# Tuning an antibody Fv against a PH domain

The starting design was a 232-residue antibody Fv, modelled across the strands and loops of the PH domain of human pleckstrin homology domain-containing family J member 1.

Target sequence: PAEMAAELGMRGPKKGSVLKRRLVKLVVNFLFYFRTDEAEPVGALLLERCRVVREEPGTFSISFIEDPERKYHFECSSEEQCQEWMEALRRASY

Starting design: VH: EVQLVQSGAEVKKPGASVKVSCKASGYNFTKYGIHWVRQAPGQGLEWIGGILPLVGTPFYRRKFQGRVTMTADTSTSTVYMELSSLRSEDTAVYYCARPPPGFPSGLEYWGQGTLVTVSS VL: DVQVTQSPSSLSASVGDRVTITCRSSQSLYEDAIISSLSWYLHKPGKAPQLLIYEDSNRASGVPDRFSGSGSGTDFTLTISSLQPEDFATYYCQQHVDSTSTFGQGTKVEIK

Backbone model:
Amino acid sequence: PAEMAAELGMRGPKKGSVLKRRLVKLVVNFLFYFRTDEAEPVGALLLERCRVVREEPGTFSISFIEDPERKYHFECSSEEQCQEWMEALRRASY
Amino acid sequence: EVQLVQSGAEVKKPGASVKVSCKASGYNFTKYGIHWVRQAPGQGLEWIGGILPLVGTPFYRRKFQGRVTMTADTSTSTVYMELSSLRSEDTAVYYCARPPPGFPSGLEYWGQGTLVTVSS
Amino acid sequence: DVQVTQSPSSLSASVGDRVTITCRSSQSLYEDAIISSLSWYLHKPGKAPQLLIYEDSNRASGVPDRFSGSGSGTDFTLTISSLQPEDFATYYCQQHVDSTSTFGQGTKVEIK
């Protein structure tokens, strides 16, 4: 379902990546991310065969079973938001 | 088996538009993006853009912004690419291609190509 | 858009030679990207391109192990460890950065 959207900190798996603010939208099992104030998505992740893991308070990661080094990190504004997103992402990946 | 079957060759005059179709089969159409790549005679490959059929959201190379429109019809598992204001340099073979599962890079499956000729 | 430059533009080599093709991306810019990856393709006239390497170094299904990809950041290399007669083709790299992509200009490999 296209039911969740929030501005989160997000970074990719490559060495030297840094958190960037992104509008993140969960649509069915795709996680779209946008530069803030832009209607066109910058990219998307397919939530299939992935793990959603708490990293630090207020942060979680998504990694993929067949490529564990492909890990994306997200920073939420609160523990509550983090938990809500983790639950939704796990459901979408099922 | 995964297949991408494109519409037939087109001959167009400068200033016209062309719409090429790419019908997908053998996989879950909404799980994968479809990209468009062209090759003009004697030239290399050129990425035009792509679309995610589930949402209908396209991504275009800046050079083509304003002239290209990509759409998807999930009921027929078909993606369309329309290029307007055609010029002679748009003469090329146009390919649709699909990456591996999700939205990773790498165009694993390709259509057979569609020759578009723009001439007076 | 990211710019990608391949070298050499063409080369001649004998069967059995080790061949190296390089691809340089303007994208030390990866600091702003969430997803970045580089792919390599083989293209012969009259046929659709064939994916060889994806995500920098992963060999696509069915691709002989004489083909390998390496590199990171802005500099990437395709290596053919022992050139075979069927490897005569034009090779392209493709740099993917989030929702955009660019092909290199190609490298024609001629077998003597």

Binder residues are labelled heavy or light, numbered sequentially along each chain. In CDR-H2, heavy L52, L54 and V55 covered target V28, F30 and F32. In CDR-L1, light I34 and I35 lay against target Y33 and Y72, while CDR-L3 met the strand at target V42.

Every structure and effect on binding here was a computational judgement of a predicted interface, and none was measured. Each variant was built on and compared with the template, the best design up to that point.

## 1. Heavy L54I

The heavy L54I variant, modelled with the target, was seemingly no different as a binder. Both isomers rested against target V28 and F30, suggesting that branching mattered little at this CDR-H2 position. Leucine stayed.

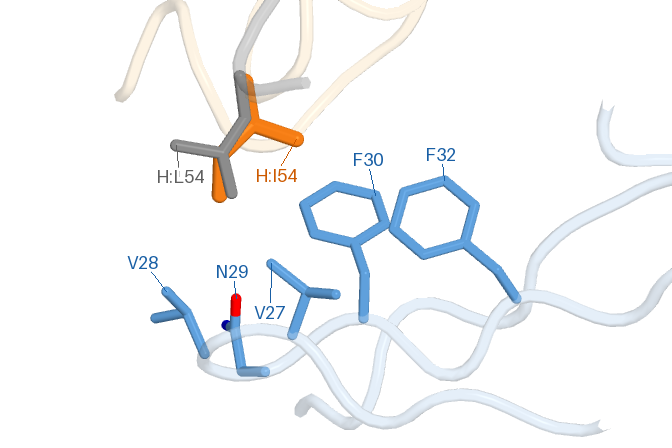
Heavy L54I beside target V27, V28, N29, F30 and F32, with the old side chain gray, the new one orange and target residues blue. These views use one predicted model apiece and draw its polar contacts as dashes; the text follows the consensus of the predictions, so the two can differ.

## 2. Heavy F103Y

Introducing heavy F103Y increased predicted affinity. In CDR-H3, phenylalanine had touched target A44, whereas tyrosine hydrogen-bonded to target D67 and leaned on R70. The heavy G102 backbone also bonded to target R70, though light S99 lost its packing against target V42. A polar tip probably suited this charged patch, and the variant became the template.

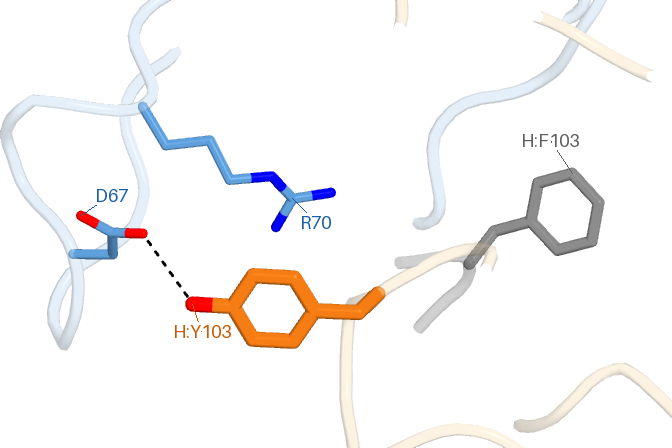
Heavy F103Y with target D67 and R70, the old binder overlaid on the new pose.

## 3. Heavy T30Y

The prediction was that heavy T30Y left binding unchanged. Either side chain only grazed target F30 from CDR-H1, so the ring apparently found nothing to grip. It was not kept.

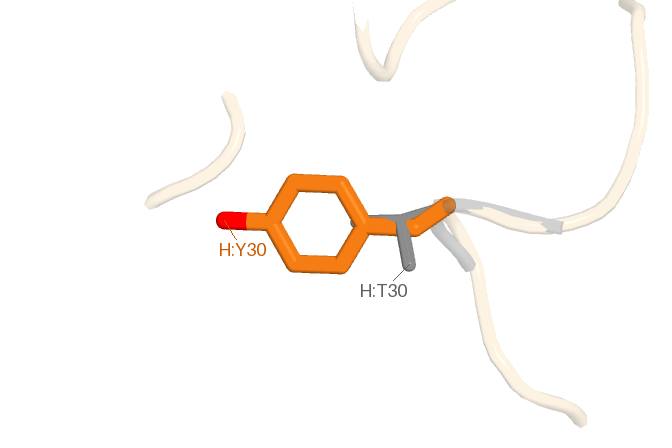
Heavy T30Y, with no target residue close enough to draw.

## 4. Heavy Y103R and light N58I

In the presence of heavy Y103R and light N58I, modelled binding appeared unaffected. Arginine replaced the hydrogen bond to target D67 with a salt bridge but brought positive charge near target R70, perhaps cancelling the benefit. Light position 58, in CDR-L2, merely brushed target D67 either way. Neither mutation was retained.

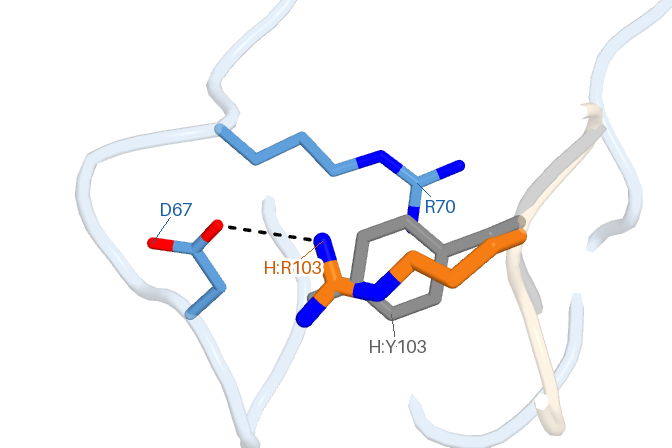
Heavy Y103R beside target D67 and R70.

## 5. Heavy F59V and light D56S

With the template as the baseline, heavy F59V plus light D56S sharply lowered predicted affinity. The CDR-H2 phenylalanine had rested on target P41, and the CDR-L2 aspartate had formed a salt bridge with target K14. The variant could not be placed reliably and was dropped. Either mutation, or both, could have been responsible.

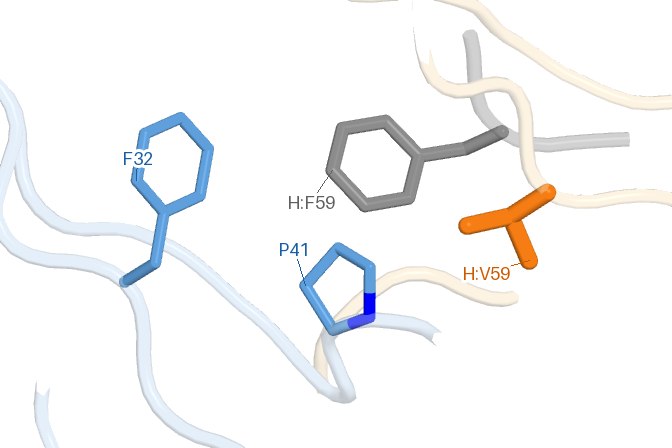
Heavy F59V with target F32 and P41.

## 6. Heavy K31D

Set against the template, heavy K31D came out equivalent in predicted binding. This CDR-H1 reversal turned a salt bridge with target E48 into a like-charge pairing but added a hydrogen bond to target N29. Light D32 also switched its ionic pairing from target K20 to R22 and R35. These trades may have balanced, and lysine remained.

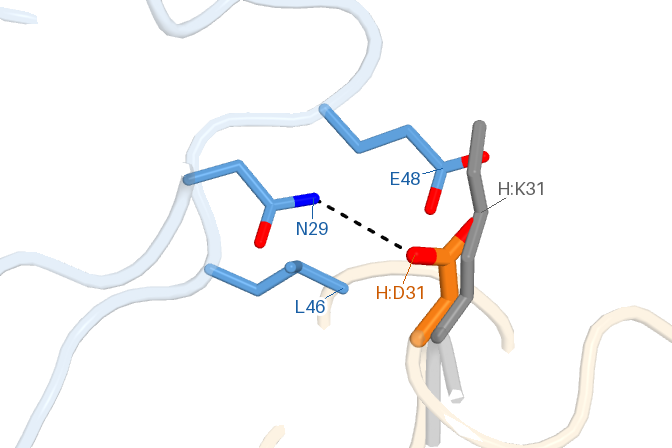
Heavy K31D near target N29, L46 and E48.

## 7. Heavy L52R

The heavy L52R variant, as modelled, was seemingly a far weaker binder and was discarded. Leucine had nestled against target F30 and F32, while arginine yielded no trustworthy complex. Burying a long, charged side chain on that hydrophobic patch was probably costly.

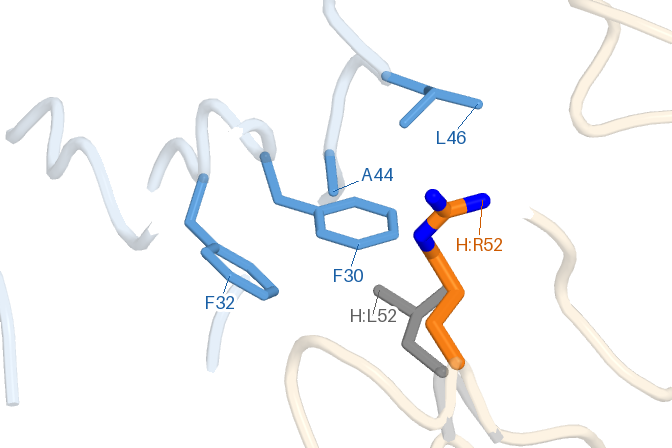
Heavy L52R overlaid on the earlier design's pose, with target F30, F32, A44 and L46.

## 8. Light I35D

Introducing light I35D increased computed affinity. Isoleucine had packed against target Y33, L45 and Y72; aspartate kept the Y72 contact and added a hydrogen bond to it. Nearby in CDR-L1, light A33 and I34 engaged target K20, while light D32 moved its salt bridge from target K20 to R35. The polar bond and resettled loop plausibly outweighed the lost packing. The mutation was carried forward.

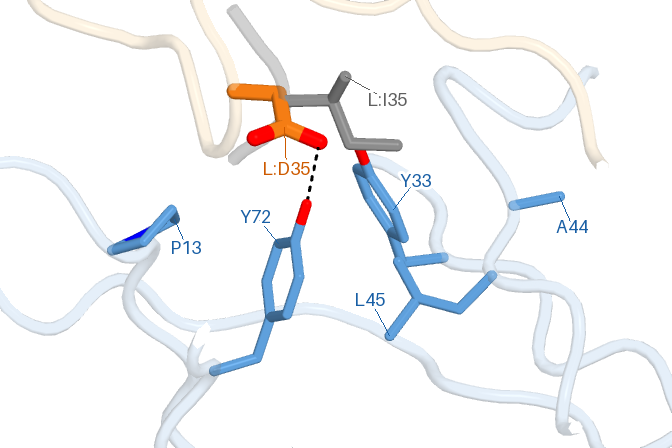
Light I35D among target P13, Y33, A44, L45 and Y72.

## 9. Light S99D

Light S99D was predicted to weaken binding and was rejected. The main-chain bond between this CDR-L3 position and target V42 survived, but serine's additional hydrogen bond to that backbone gave way to simple packing. A negative charge may have sat poorly beside backbone carbonyls.

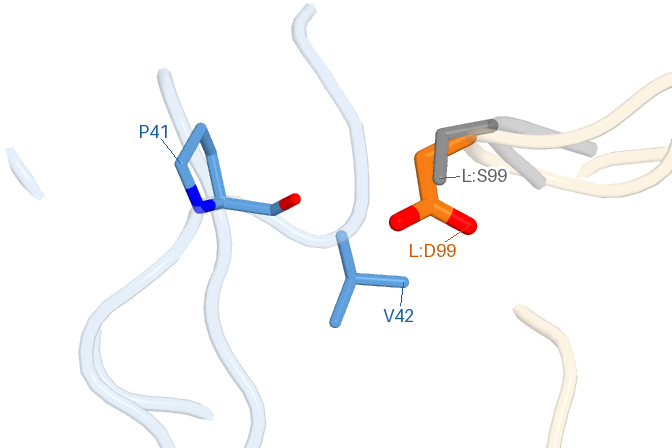
Light S99D beside target P41 and V42.

## 10. Heavy P99L

With heavy P99L present, modelled binding appeared enhanced, and leucine entered the template. Neither residue touched the target consistently, although light D35 gained packing against target P13. The contacts did not really explain the gain; replacing a rigid proline may have let CDR-H3 settle differently.

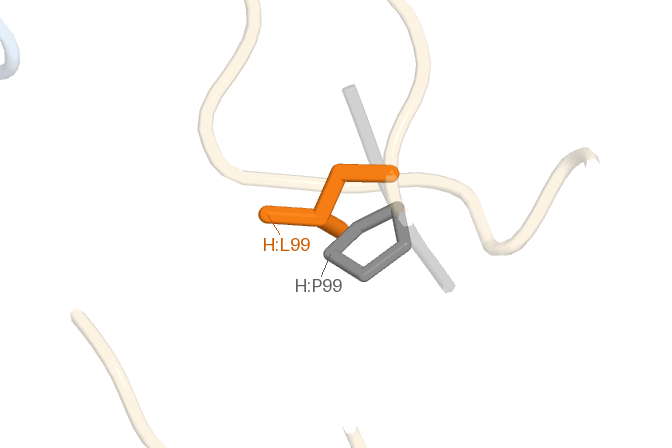
Heavy P99L, with no target residue near enough to show.

## 11. Heavy T30F

Relative to the template, heavy T30F kept predicted affinity at baseline. Like threonine and tyrosine, phenylalanine hardly reached target F30. New packing between heavy P104 and target R70 brought no evident benefit, and threonine stayed.

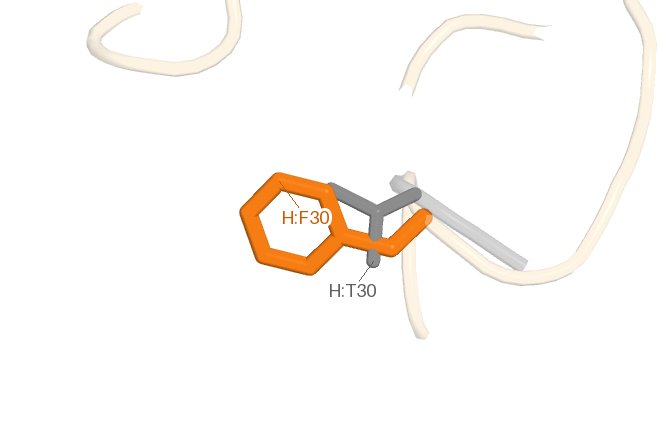
Heavy T30F, with no target residue within drawing distance.

## 12. Light S37F

Light S37F matched the template in computed binding and was not adopted. Both residues only skimmed target K14 from CDR-L1. Heavy Y103 let go of target D67, light E55 approached that same acid, and light D35 left target P13, suggesting that those contacts had some slack.

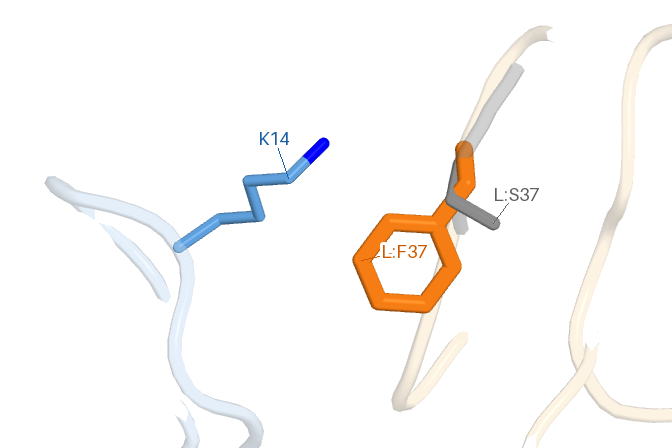
Light S37F near target K14.

## 13. Light I34L

The light I34L variant, modelled in the complex, seemed a much weaker binder. Isoleucine had fitted among target M10, K20, R22, Y33 and Y72. Leucine kept M10 and Y33 but exchanged the rest for R11 and G12. The backbone bond to target K20 passed from light A33 to light E31, and heavy Y103 lost its bond to target D67. Side-chain shape apparently helped seat CDR-L1, and isoleucine was retained.

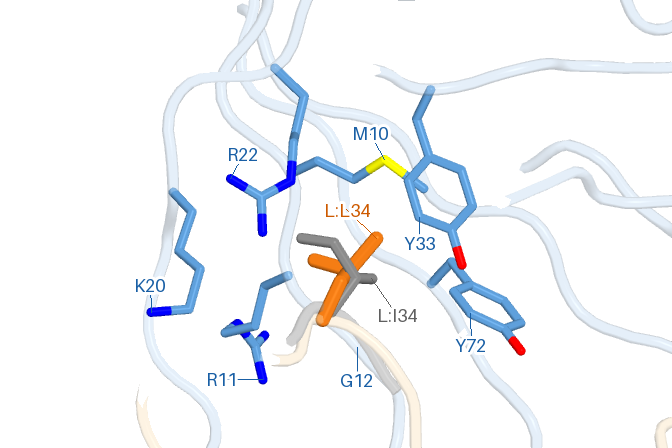
Light I34L among target M10, R11, G12, K20, R22, Y33 and Y72.

## 14. Heavy L52W and light D98S

Introducing heavy L52W with light D98S greatly decreased predicted affinity. Tryptophan kept target F32 but left F30 for G43 and A44. Serine touched target V42 and lacked aspartate's hydrogen bond to target Y33. The binder shifted, gaining some contacts while heavy T57, F59 and G102 lost others. The two mutations' effects could not be separated, and both were dropped.

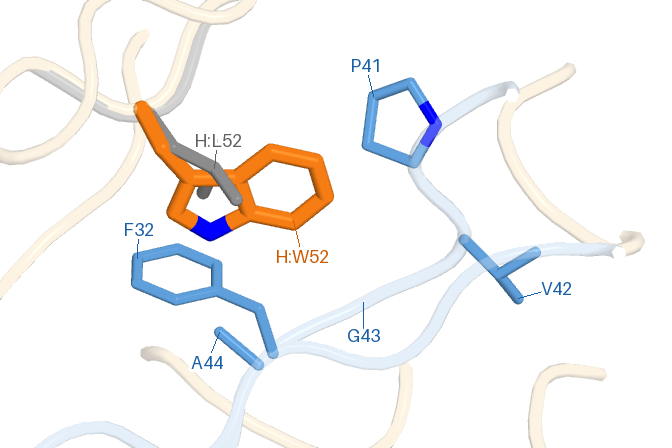
Heavy L52W with target F32 and P41 through A44, the old binder overlaid on the new pose.

## 15. Light D98H

The prediction was that light D98H severely weakened binding. Aspartate had hydrogen-bonded to and packed against target Y33, whereas histidine gave no dependable binding geometry. This CDR-L3 site probably preferred a compact carboxylate, which the template kept.

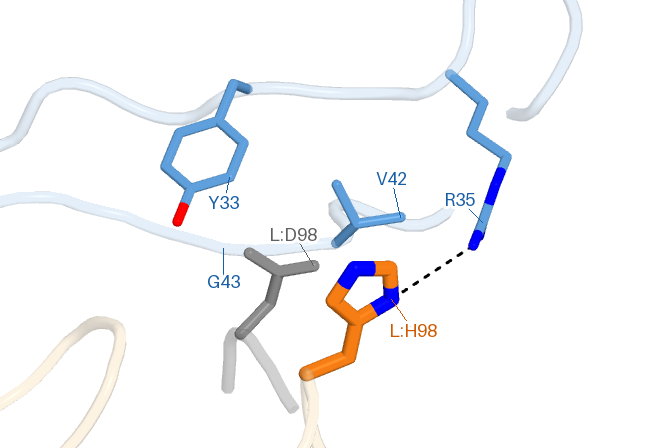
Light D98H with target Y33, R35, V42 and G43.

## 16. Heavy T57R

In the presence of heavy T57R, computed binding appeared diminished. Arginine preserved this CDR-H2 position's contact with target F32, adding packing on P41 and a salt bridge to E40. Heavy Y103 lost its bond to target D67, but that loss had been tolerated in variant 12, so the contacts left the decline unexplained. Threonine stayed.

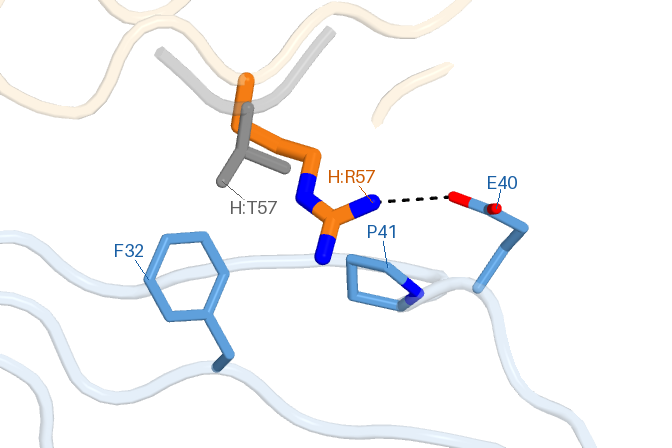
Heavy T57R beside target F32, E40 and P41.

## 17. Light S99A

With the template as the baseline, light S99A held predicted affinity level and was not kept. Alanine preserved the main-chain bond to target V42 but lost serine's bond to the target A44 backbone, and heavy Y103 again lost its bond to target D67. Serine's hydroxyl looked dispensable, so aspartate's earlier penalty more likely reflected charge or size.

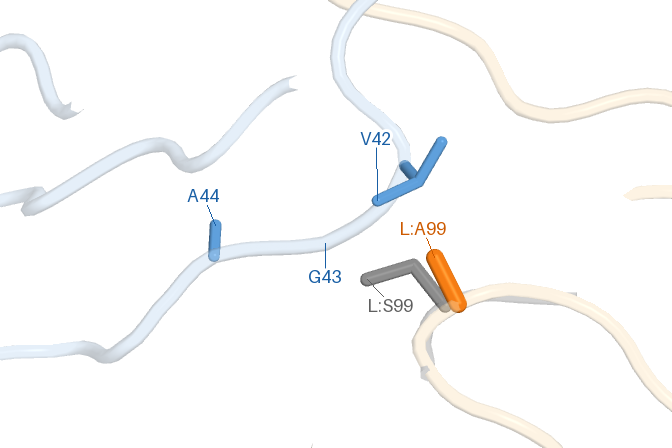
Light S99A beside target V42, G43 and A44.

## 18. Heavy G102Q and light T100Y

Against the template, heavy G102Q with light T100Y came out better in predicted binding, and both were kept. Glycine's backbone had bonded to target R70. Glutamine instead paired main chains with target L46, hydrogen-bonded to E66 and the E48 backbone, and lay against F64. In CDR-L3, where threonine had made no lasting contact, tyrosine bonded to the target P41 backbone and packed against V42.

Heavy Y103 traded target D67 for F64, and light D35 gained a salt bridge to target R70. Both larger side chains plausibly filled unused space, but neither was tested alone.

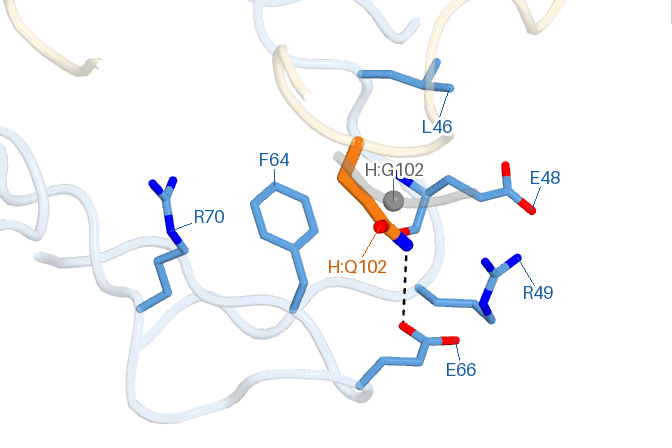
Heavy G102Q among target L46, E48, R49, F64, E66 and R70.

## What the predictions favored

The best design carried heavy P99L, G102Q and F103Y with light I35D and T100Y. Its interface was confidently modelled, and its predicted binding was far better than the starting design's.

Final design: VH: EVQLVQSGAEVKKPGASVKVSCKASGYNFTKYGIHWVRQAPGQGLEWIGGILPLVGTPFYRRKFQGRVTMTADTSTSTVYMELSSLRSEDTAVYYCARLPPQYPSGLEYWGQGTLVTVSS VL: DVQVTQSPSSLSASVGDRVTITCRSSQSLYEDAIDSSLSWYLHKPGKAPQLLIYEDSNRASGVPDRFSGSGSGTDFTLTISSLQPEDFATYYCQQHVDSYSTFGQGTKVEIK

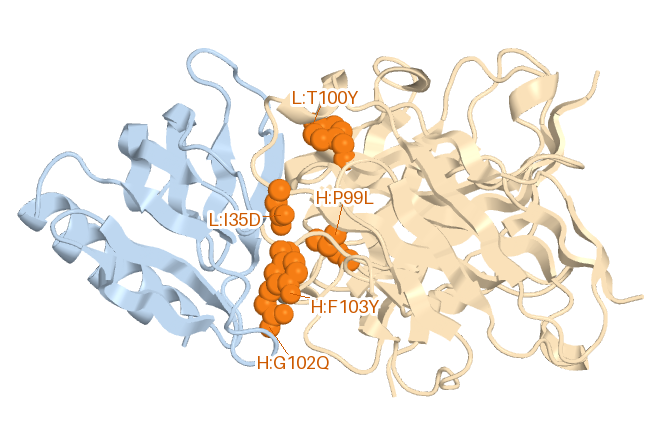
The final complex, with the target pale blue, the binder pale orange and side chains that differ from the start as orange spheres.

On the heavy chain, the predictions favored hydrophobic cover for target F30 and F32, with leucine at 52 and leucine or isoleucine at 54. Near target F64 and R70 they favored a large, polar-tipped residue at heavy 103, with leucine at heavy 99 probably helping indirectly. Glutamine at heavy 102 and tyrosine at light 100 were favored as a pair.

On the light chain, they favored isoleucine at 34, aspartates at 35 and 98 facing target Y72 and Y33, and a small, neutral residue at 99 along the target V42 backbone.

They argued against arginine at heavy 52 or 57, leucine at light 34, histidine at light 98 and aspartate at light 99, and against pairing heavy F59V with light D56S or heavy L52W with light D98S. Aromatic bulk at the fringe, at heavy 30 or light 37, brought no predicted gain.